# Nanobody mutations against a DUF4430 domain-containing protein

The nanobody covers a surface of loops, short stretches of strand and a piece of helix on a DUF4430 domain-containing protein from a candidate division KSB1 bacterium. Several phenylalanines lie there among charged side chains and accessible backbone groups.

Target sequence: MTIRHTRLKWFLSLFFVLLGWSFTAAQTANEVSVTIEIFADSTNHLVATLRVPAGANAREVMDKHFKMDYADFTHRFVSGIAGFKAAAKDRKFWKLEIDGEASKVGIAEVKITKPMRLRWVMASF

Starting nanobody: QVQLQESGGGLVQPGGSLRLSCAASGSPLEYYQVGWYRQPPGKQREWVATIDLDSDTDYADSVKGRFAISRDNAKNTVYLQMNDLKPEDTAVYYCNAIYKSTASWGQGTQVTVSS

Structure prediction before any mutation:
Amino acid sequence: MTIRHTRLKWFLSLFFVLLGWSFTAAQTANEVSVTIEIFADSTNHLVATLRVPAGANAREVMDKHFKMDYADFTHRFVSGIAGFKAAAKDRKFWKLEIDGEASKVGIAEVKITKPMRLRWVMASF
Amino acid sequence: QVQLQESGGGLVQPGGSLRLSCAASGSPLEYYQVGWYRQPPGKQREWVATIDLDSDTDYADSVKGRFAISRDNAKNTVYLQMNDLKPEDTAVYYCNAIYKSTASWGQGTQVTVSS
């Protein structure tokens, strides 16, 4: 009995090492970190770090973790995040920055293929 | 990178009409939320009307029923039809376009409503 448990533990340990190596490689290939920063105003901001599947669509990640409001039915124009709405009548919009630079594409076109920081700022215009 | 140019302003008598144009270059305006804003003499710039990506419209209470915003994607242009103009509609009118992380203003067109 003890010898079988020892052999089983050693066999399972070897099995886990091989599966762990494959699992680690697959998990590394399958997940990346994304930091999401939301600055609604000087007193209302949030920072969250998530692990997501590599190649994840950033809009889908936002939709899963935050209350998102859109100005269009195709969900290309963000009008609200976490209950903070950016109204054109107030000359406000949600500006997206990727790794510290203003994004040249909308959230629906962003894929999370490497670790990155998505920063949303309620900006005036 | 969108560039906006307003036109169609001028002097008009009370009760008259004008149509403002906001012509865009550098990017298709159909992907933008577009709005008209105005700055009356000595006052802050105020919102007038918005047309969203779905062509749904919204208006300030002071212009509802008198002004109509519309979009012609083939001409890459947004319009503001202004009817039943009043002296208080006197302002520099600006269009604004918002897409992604960019907000762009035109240079403005003067509207003066006076007898």
């Amino acid at each position: 009995m003890t010898i079988r448990h020892t052999r089983l533990k050693w066999f399972l340990s070897l099995f886990f090492v091989l599966l762990g190596w494959s699992f680690t490689a697959a998990q590394t290939a399958n997940e990346v970190s994304v930091t999401i920063e939301i600055f609604a105003d000087s007193t209302n901001h949030l920072v969250a770090t998530l692990r997501v599947p590599a190649g994840a669509n950033a809009r889908e990640v936002m939709d899963k973790h935050f209350k998102m409001d859109y100005a269009d039915f195709t969900h290309r124009f963000v009008s609200g995040i976490a209950g903070f709405k950016a109204a054109a009548k107030d000359r406000k919009f949600w500006k997206l920055e990727i790794d510290g630079e203003a994004s040249k594409v909308g959230i629906a076109e962003v894929k999370i293929t490497k670790p990155m920081r998505l920063r949303w700022v309620m900006a005036s215009f | 990178q969108v560039q906006l140019q307003e036109s169609g302003g001028g002097l008009v008598q009370p009760g008259g009409s004008l149509r403002l144009s906001c012509a865009a270059s550098g990017s298709p305006l159909e992907y933008y939320q577009v709005g008209w804003y105005r700055q009356p003499p000595g006052k802050q710039r105020e919102w007038v009307a918005t047309i969203d990506l779905d062509s749904d419209t919204d208006y300030a209470d002071s212009v509802k029923g008198r002004f109509a915003i519309s979009r012609d994607n083939a001409k890459n242009t947004v319009y503001l039809q202004m009817n039943d103009l009043k002296p208080e509609d006197t302002a520099v009118y600006y269009c604004n376009a918002i897409y992604k992380s960019t907000a762009s203003w035109g240079q403005g067109t003067q509207v003066t409503v006076s007898s």

All structures and binding effects here are computed, not measured. Numbering runs sequentially along each chain, without an antibody scheme, and mutations always belong to the binder.

At the start, the binder's CDR2 meets target D72, F73 and F77, while its CDR1 also touches F77. CDR3 reaches target F77, F93, L96, S103 to G106 and the C-terminal F125. The framework contacts target A88, K89, R91 and F125.

## D54F

D54F makes a far poorer predicted binder than the starting design. The CDR2 aspartate lies against target D72 and F73 and hydrogen-bonds to the F73 backbone. A phenyl ring cannot make that bond, a plausible cause, although the variant has no reliable pose to inspect.

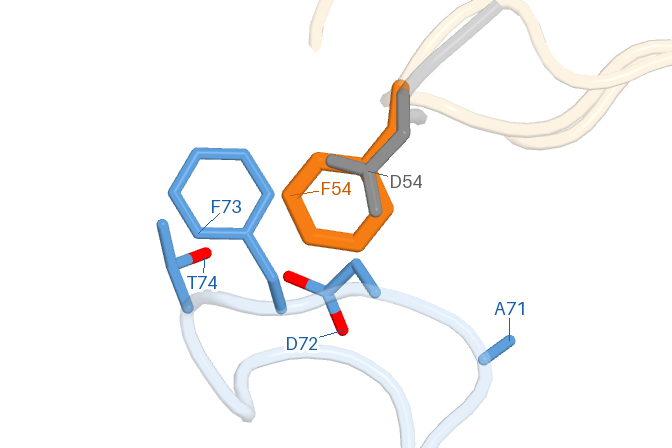
D54F overlaid on the earlier pose near target D72 and F73, with the old side chain gray, the new one orange and target residues blue. Each close-up shows one of several predicted models, with close polar atoms joined by dashes; the text counts only contacts that most of the models share.

## Q33M/D54Y/Y99S

Predicted affinity falls with Q33M/D54Y/Y99S. The mutations replace CDR1's glutamine on target F77, the aspartate at target F73, and a CDR3 tyrosine that only grazes the target. The pose is again uncertain. A second aromatic residue at 54 is suspect, but is not tested alone.

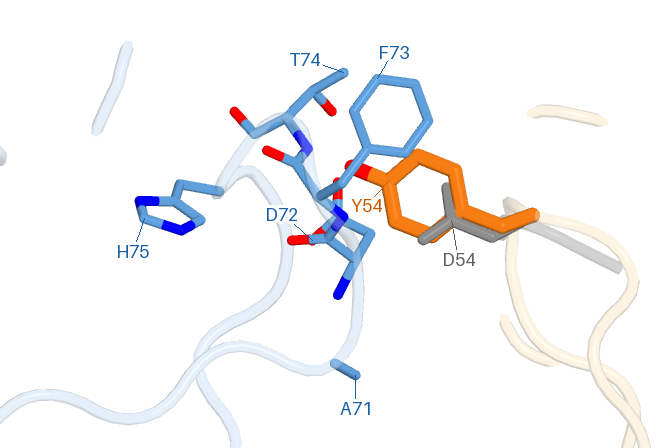
D54Y overlaid on the earlier pose near target D72, F73 and T74.

## I98L/K100Y/S101Y

With I98L/K100Y/S101Y, all in CDR3, predicted affinity rises sharply. Leucine keeps isoleucine's contacts with target F77, F93 and F125. Y100 gives up lysine's hydrogen bond to the target K104 backbone and rests against R76 and G106, possibly helped by removing a positive charge from this basic neighborhood. Y101 trades serine's hydrogen bonds for one to the target I107 backbone and packs against K95, L96, G106 and W120. This becomes the best design so far.

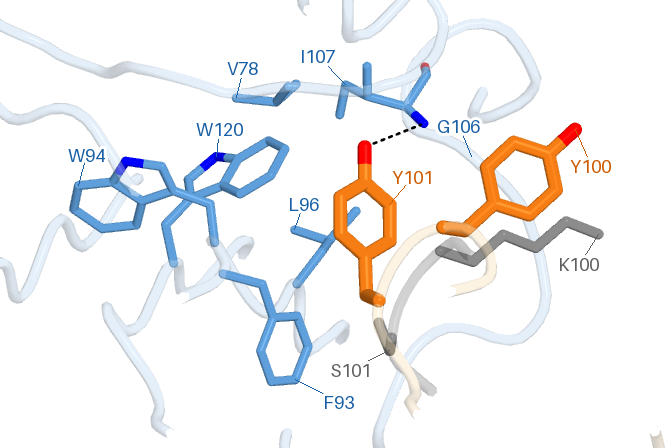
S101Y and K100Y near target L96, G106, I107 and W120.

## Y101S

Y101S leaves predicted affinity about unchanged. Serine gives up the ring's broad packing but restores hydrogen bonds to the backbone of target L96 and S103. The preceding gain therefore seems to come from I98L, K100Y or both. The best design so far keeps Y101.

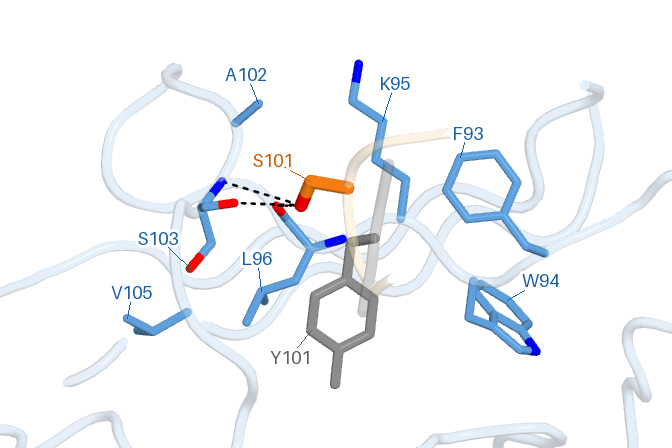
Y101S near target K95, L96, A102 and S103.

## Q33R/Y99D/Y101S

Q33R/Y99D/Y101S is a much better predicted binder, and all three mutations carry forward. R33 stays on target F77, and D99 only brushes F77 and F93, which tyrosine did not steadily reach. S101 hydrogen-bonds to the target S103 backbone. Binder Y100 gains a backbone-to-backbone hydrogen bond with target L96, packing against S103 and a bond to the K104 backbone. Since Y101S alone is neutral, the other mutations probably contribute, perhaps by helping CDR3 settle.

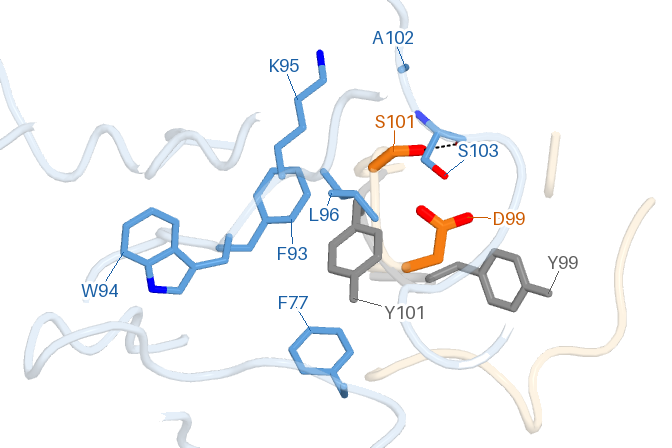
Y101S and Y99D near target F77, F93, A102 and S103.

## D52Y/N96I/Y100D

Predicted affinity drops steeply with D52Y/N96I/Y100D. In CDR2, Y52 firms up a marginal contact with target A71, and in CDR3, I96 stays on target F125. D100 keeps the backbone bond to target L96 but covers only G106, where tyrosine spanned S103 to G106. That shrinkage may be costly, as may binder L98 leaving target F77.

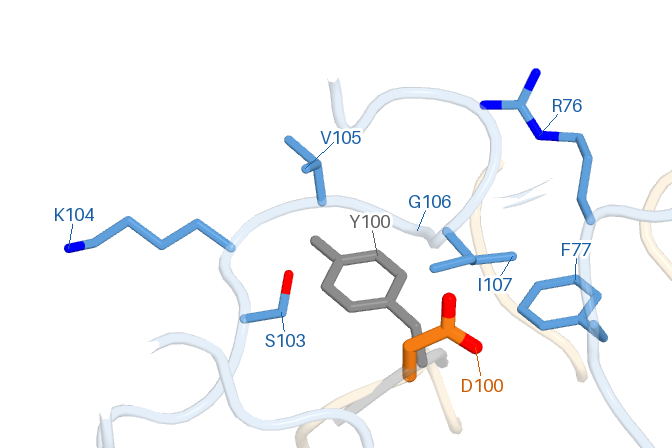
Y100D near target S103, K104, V105 and G106.

## Y100D/S101R/A103T

Y100D/S101R/A103T is a far poorer predicted binder. D100 bonds to the target I107 backbone but loses the ring's packing. R101 covers target S103 to V105 without serine's hydrogen bond, and T103 remains on target F125. Arginine's contacts do not appear to replace those of tyrosine.

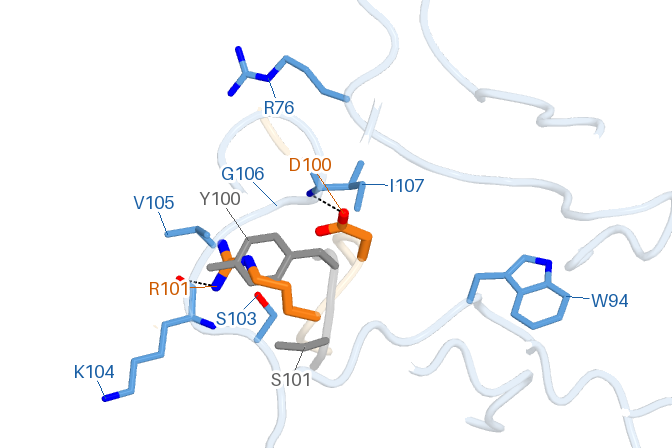
Y100D and S101R near target S103 to I107.

## D54P/N96G/Y100H

D54P/N96G/Y100H lowers predicted affinity greatly. P54 loses hold of target D72 and F73, and G96, lacking a side chain, no longer reaches target F125. H100 still covers target S103 to G106 and bonds to that loop's backbone, so the other two mutations are the likelier causes.

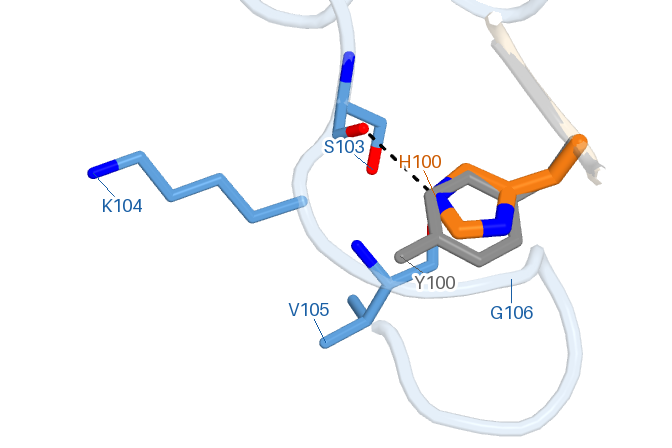
Y100H beside target S103 to G106.

## R33V/D52F/N96M

A large fall in predicted affinity follows R33V/D52F/N96M. The new hydrophobic residues all find partners: V33 on target F77, F52 on A71 and M96 on F125. However, binder L53 leaves target F77, and binder Y100 loses its S103 packing and K104 bond, suggesting a less favorable fit overall.

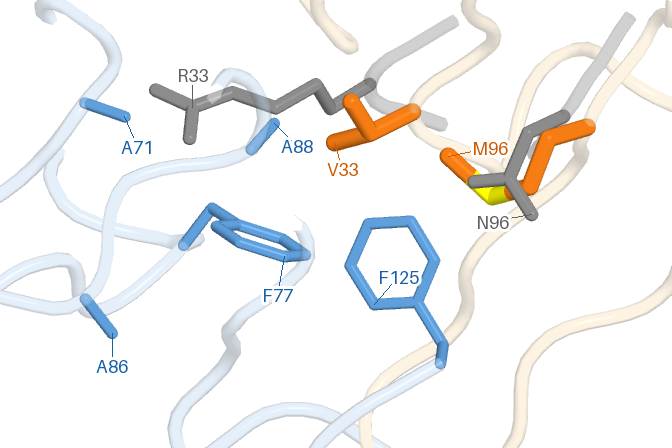
R33V and N96M near target F77, A88 and F125.

## L53R/L98Y/A103V

L53R/L98Y/A103V is a much poorer predicted binder. R53 leaves target D72 and hydrogen-bonds to T74, but sits near R76, which may repel it. Y98 bonds to the target W94 backbone while losing F125, and V103 adds target F93. Binder R33 also slips off target F77, so the new hydrogen bonds come at the expense of established packing.

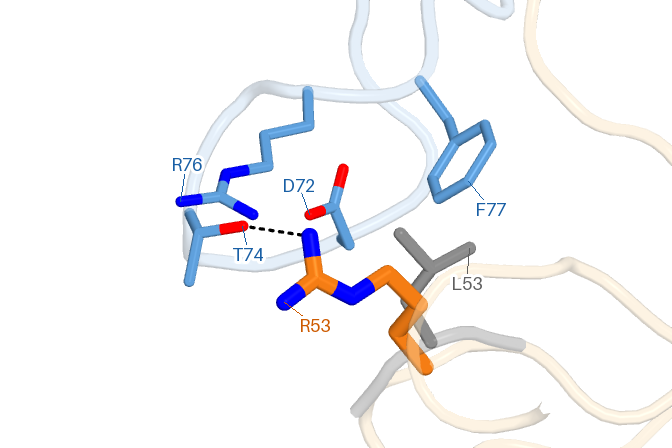
L53R near target D72, T74, R76 and F77.

## D54N/N96Q/D99S

Although conservative, D54N/N96Q/D99S sends predicted affinity far down. N54 has no stable contact where aspartate held target D72 and F73, Q96 only skims target F125, and S99 remains peripheral. Asparagine is nearly aspartate's shape, which hints that the charge matters at 54.

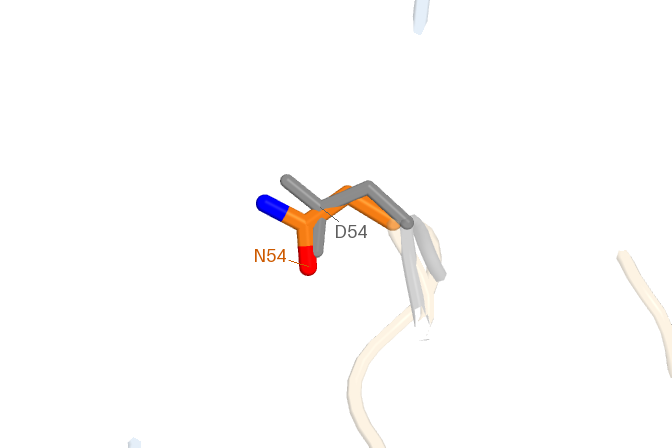
D54N, with the earlier binder overlaid on the new pose and no target residue near enough to draw.

## L53D/S101G/T102Y

Predicted affinity falls heavily with L53D/S101G/T102Y. D53 forms a salt bridge with target R76 but also lies near the like-charged D72. G101 bonds to target S103 through its backbone, and Y102 takes over serine's packing on target A102. Binder L98 loses target F77, and binder Y100 loses its S103 and K104 interactions in part. Flanked by opposite charges, position 53 may suit a neutral residue.

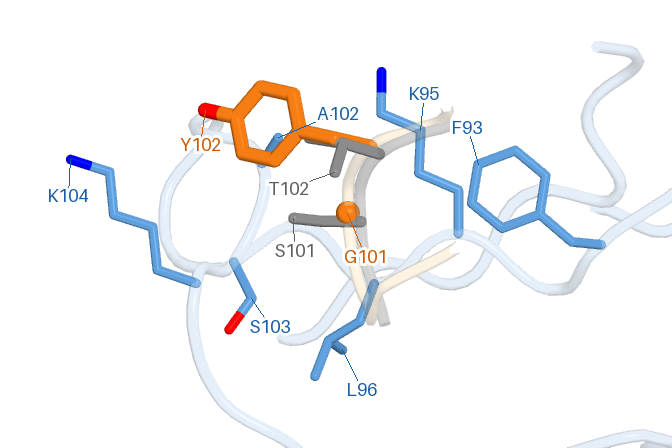
S101G and T102Y near target F93, A102 and S103.

## R33L/D56G/L98I

R33L/D56G/L98I is a comparable predicted binder and is not carried forward. L33 packs against target F77 as arginine does, I98 retains all three target phenylalanines, and position 56 makes no lasting contact either way. Unless effects cancel, arginine is dispensable at 33 and either isomer serves at 98, which points to K100Y for the first gain.

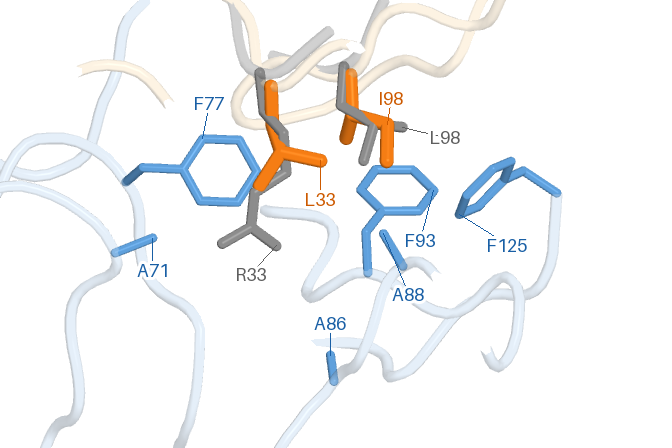
L98I and R33L near target F77, F93 and F125.

## T50Y/D52R/Y100E

T50Y/D52R/Y100E is a far poorer predicted binder. In CDR2, Y50 loses threonine's faint contact with target A88, while R52 bonds to the target A71 backbone. E100 forms a salt bridge with target R76 but abandons the L96 backbone bond and S103 to V105. The charge pair seems insufficient compensation, though binder D54 also loses target D72.

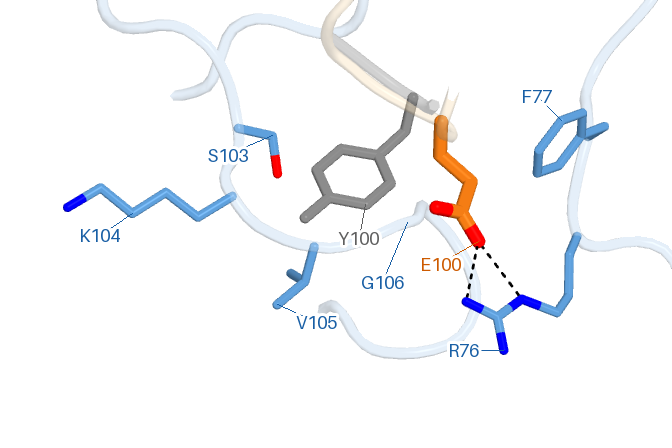
Y100E near target R76, F77 and G106.

## D99N

Predicted affinity rises with D99N, making this the best design so far. Asparagine, like aspartate, only brushes target F77 and F93, while binder A103 gains packing on F93. Removing a charge beside these rings may help, but the contacts say little about why.

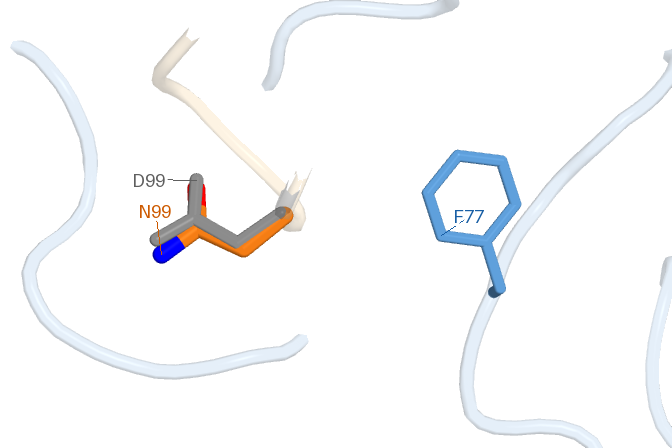
D99N near target F77.

## R33I/D54N/S101V

R33I/D54N/S101V is a poorer predicted binder. I33 keeps target F77, but N54 again lets go of D72 and F73. V101, with no hydroxyl, loses the bond to the target S103 backbone and shifts to K104 and V105. Binder Y100 gains target R76 and F77 but loses its L96 bond. Any of these missing bonds could contribute.

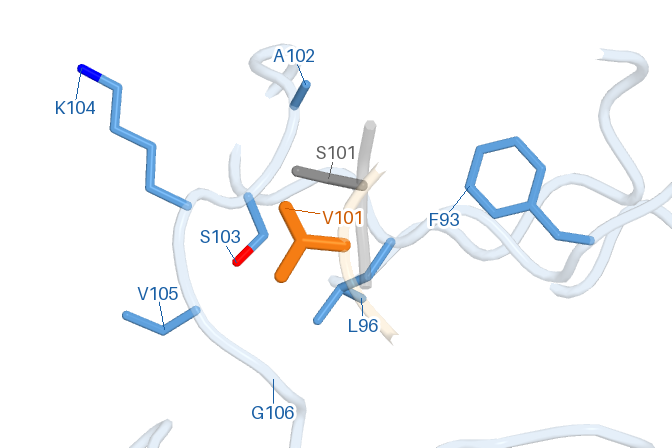
S101V near target A102 to V105.

## D52F/L53W/N96M

With D52F/L53W/N96M, predicted affinity falls a long way. F52 meets target A71, W53 exchanges target D72 for R76 while keeping F77, and M96 stays on F125. Binder D54 loses target D72, and binder Y100 again loses its S103 packing and K104 bond. Extra bulk in CDR2 may disturb both loops.

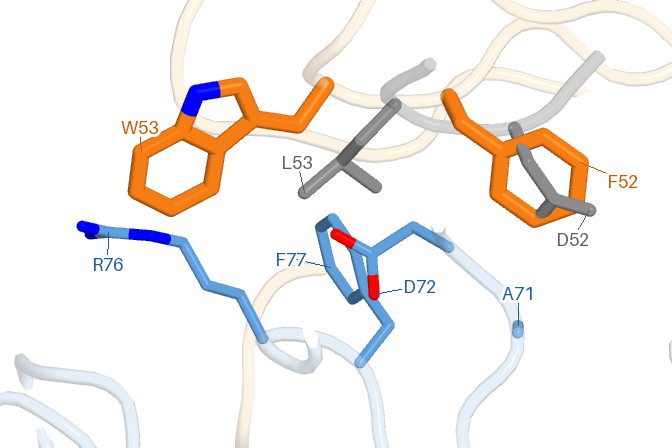
L53W and D52F near target A71, D72, R76 and F77.

## N99T/Y100I/A103V

N99T/Y100I/A103V is a much poorer predicted binder. T99 stays marginal, and V103 keeps alanine's contacts with target F93 and F125. I100 retains the target L96 backbone bond but turns toward F77 and W120, leaving S103 to V105. Hydrophobic packing elsewhere appears not to replace tyrosine's hold on that loop.

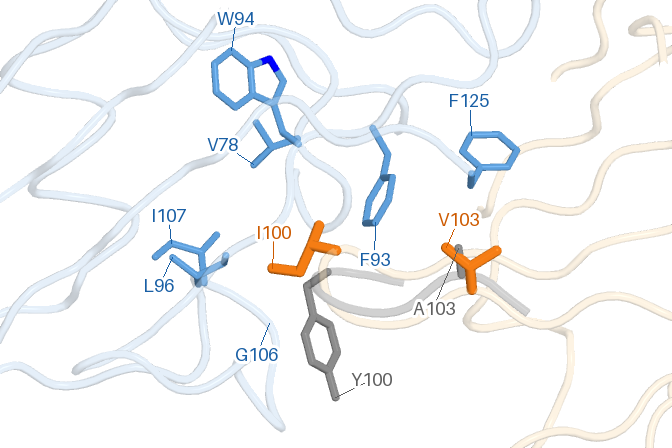
Y100I and A103V near target F93, L96, W120 and F125.

## N96F

Predicted affinity holds roughly steady with N96F, which is not adopted. The ring keeps target F125 and adds A88, while binder W47 loses A88 and binder Y37 gains bonds to the target K89 and R91 backbone. Position 96 evidently has room for a large hydrophobic residue, without a clear benefit.

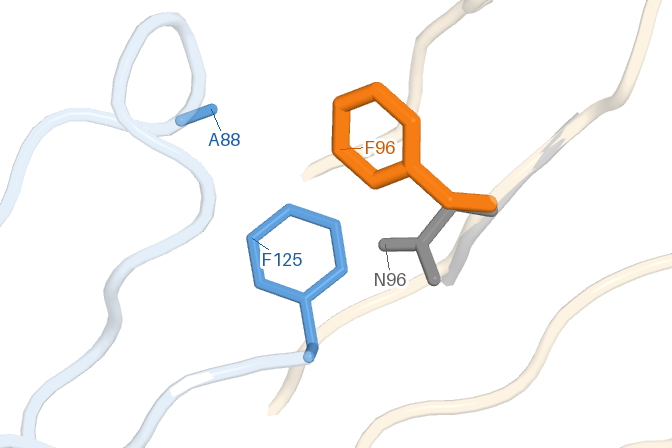
N96F near target A88 and F125.

## The final design

The best design overall carries Q33R/I98L/Y99N/K100Y. It has a confidently modelled interface and is a far better predicted binder than the start.

Final nanobody: QVQLQESGGGLVQPGGSLRLSCAASGSPLEYYRVGWYRQPPGKQREWVATIDLDSDTDYADSVKGRFAISRDNAKNTVYLQMNDLKPEDTAVYYCNALNYSTASWGQGTQVTVSS

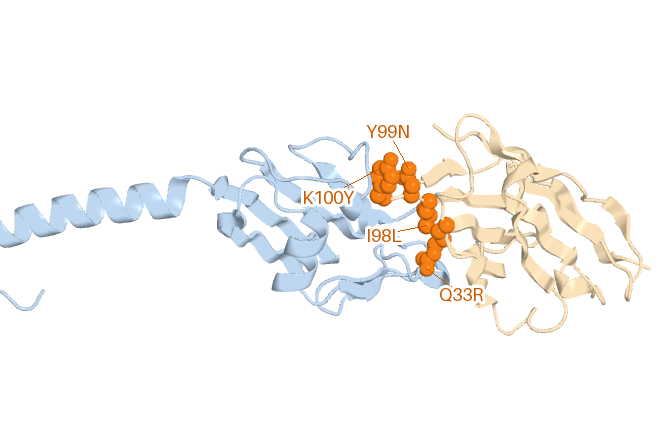
The final complex, with the target pale blue, the binder pale orange and side chains that differ from the start as orange spheres.

## What this target wants

The predictions favor a binder that combines packing on target F77, F93 and F125 with hydrogen bonds to the target backbone. Leucine or isoleucine at binder position 98 spans all three rings. Tyrosine at 100 covers target S103 to G106 and bonds to L96 and K104. Serine at 101 adds a bond to target S103, although tyrosine does about as well where compared directly. At 99, neutral asparagine is preferred to aspartate.

In CDR2, the predictions favor aspartate at 54, bonded to the target F73 backbone, and leucine at 53 against D72 and F77. Positions 33 and 96 look more tolerant, accepting arginine or leucine and asparagine or phenylalanine, respectively. Binder A103 and the framework's Y37, W47 and W105 complete the interface, though those framework positions remain untested.

Avoid replacing binder D54 or Y100, placing a charge at 53, or adding bulk at 52. Every such design is a poorer predicted binder, although only D54F is tested alone. A new salt bridge or hydrophobic contact is not enough reason to keep a mutation when the established backbone bonds and packing give way.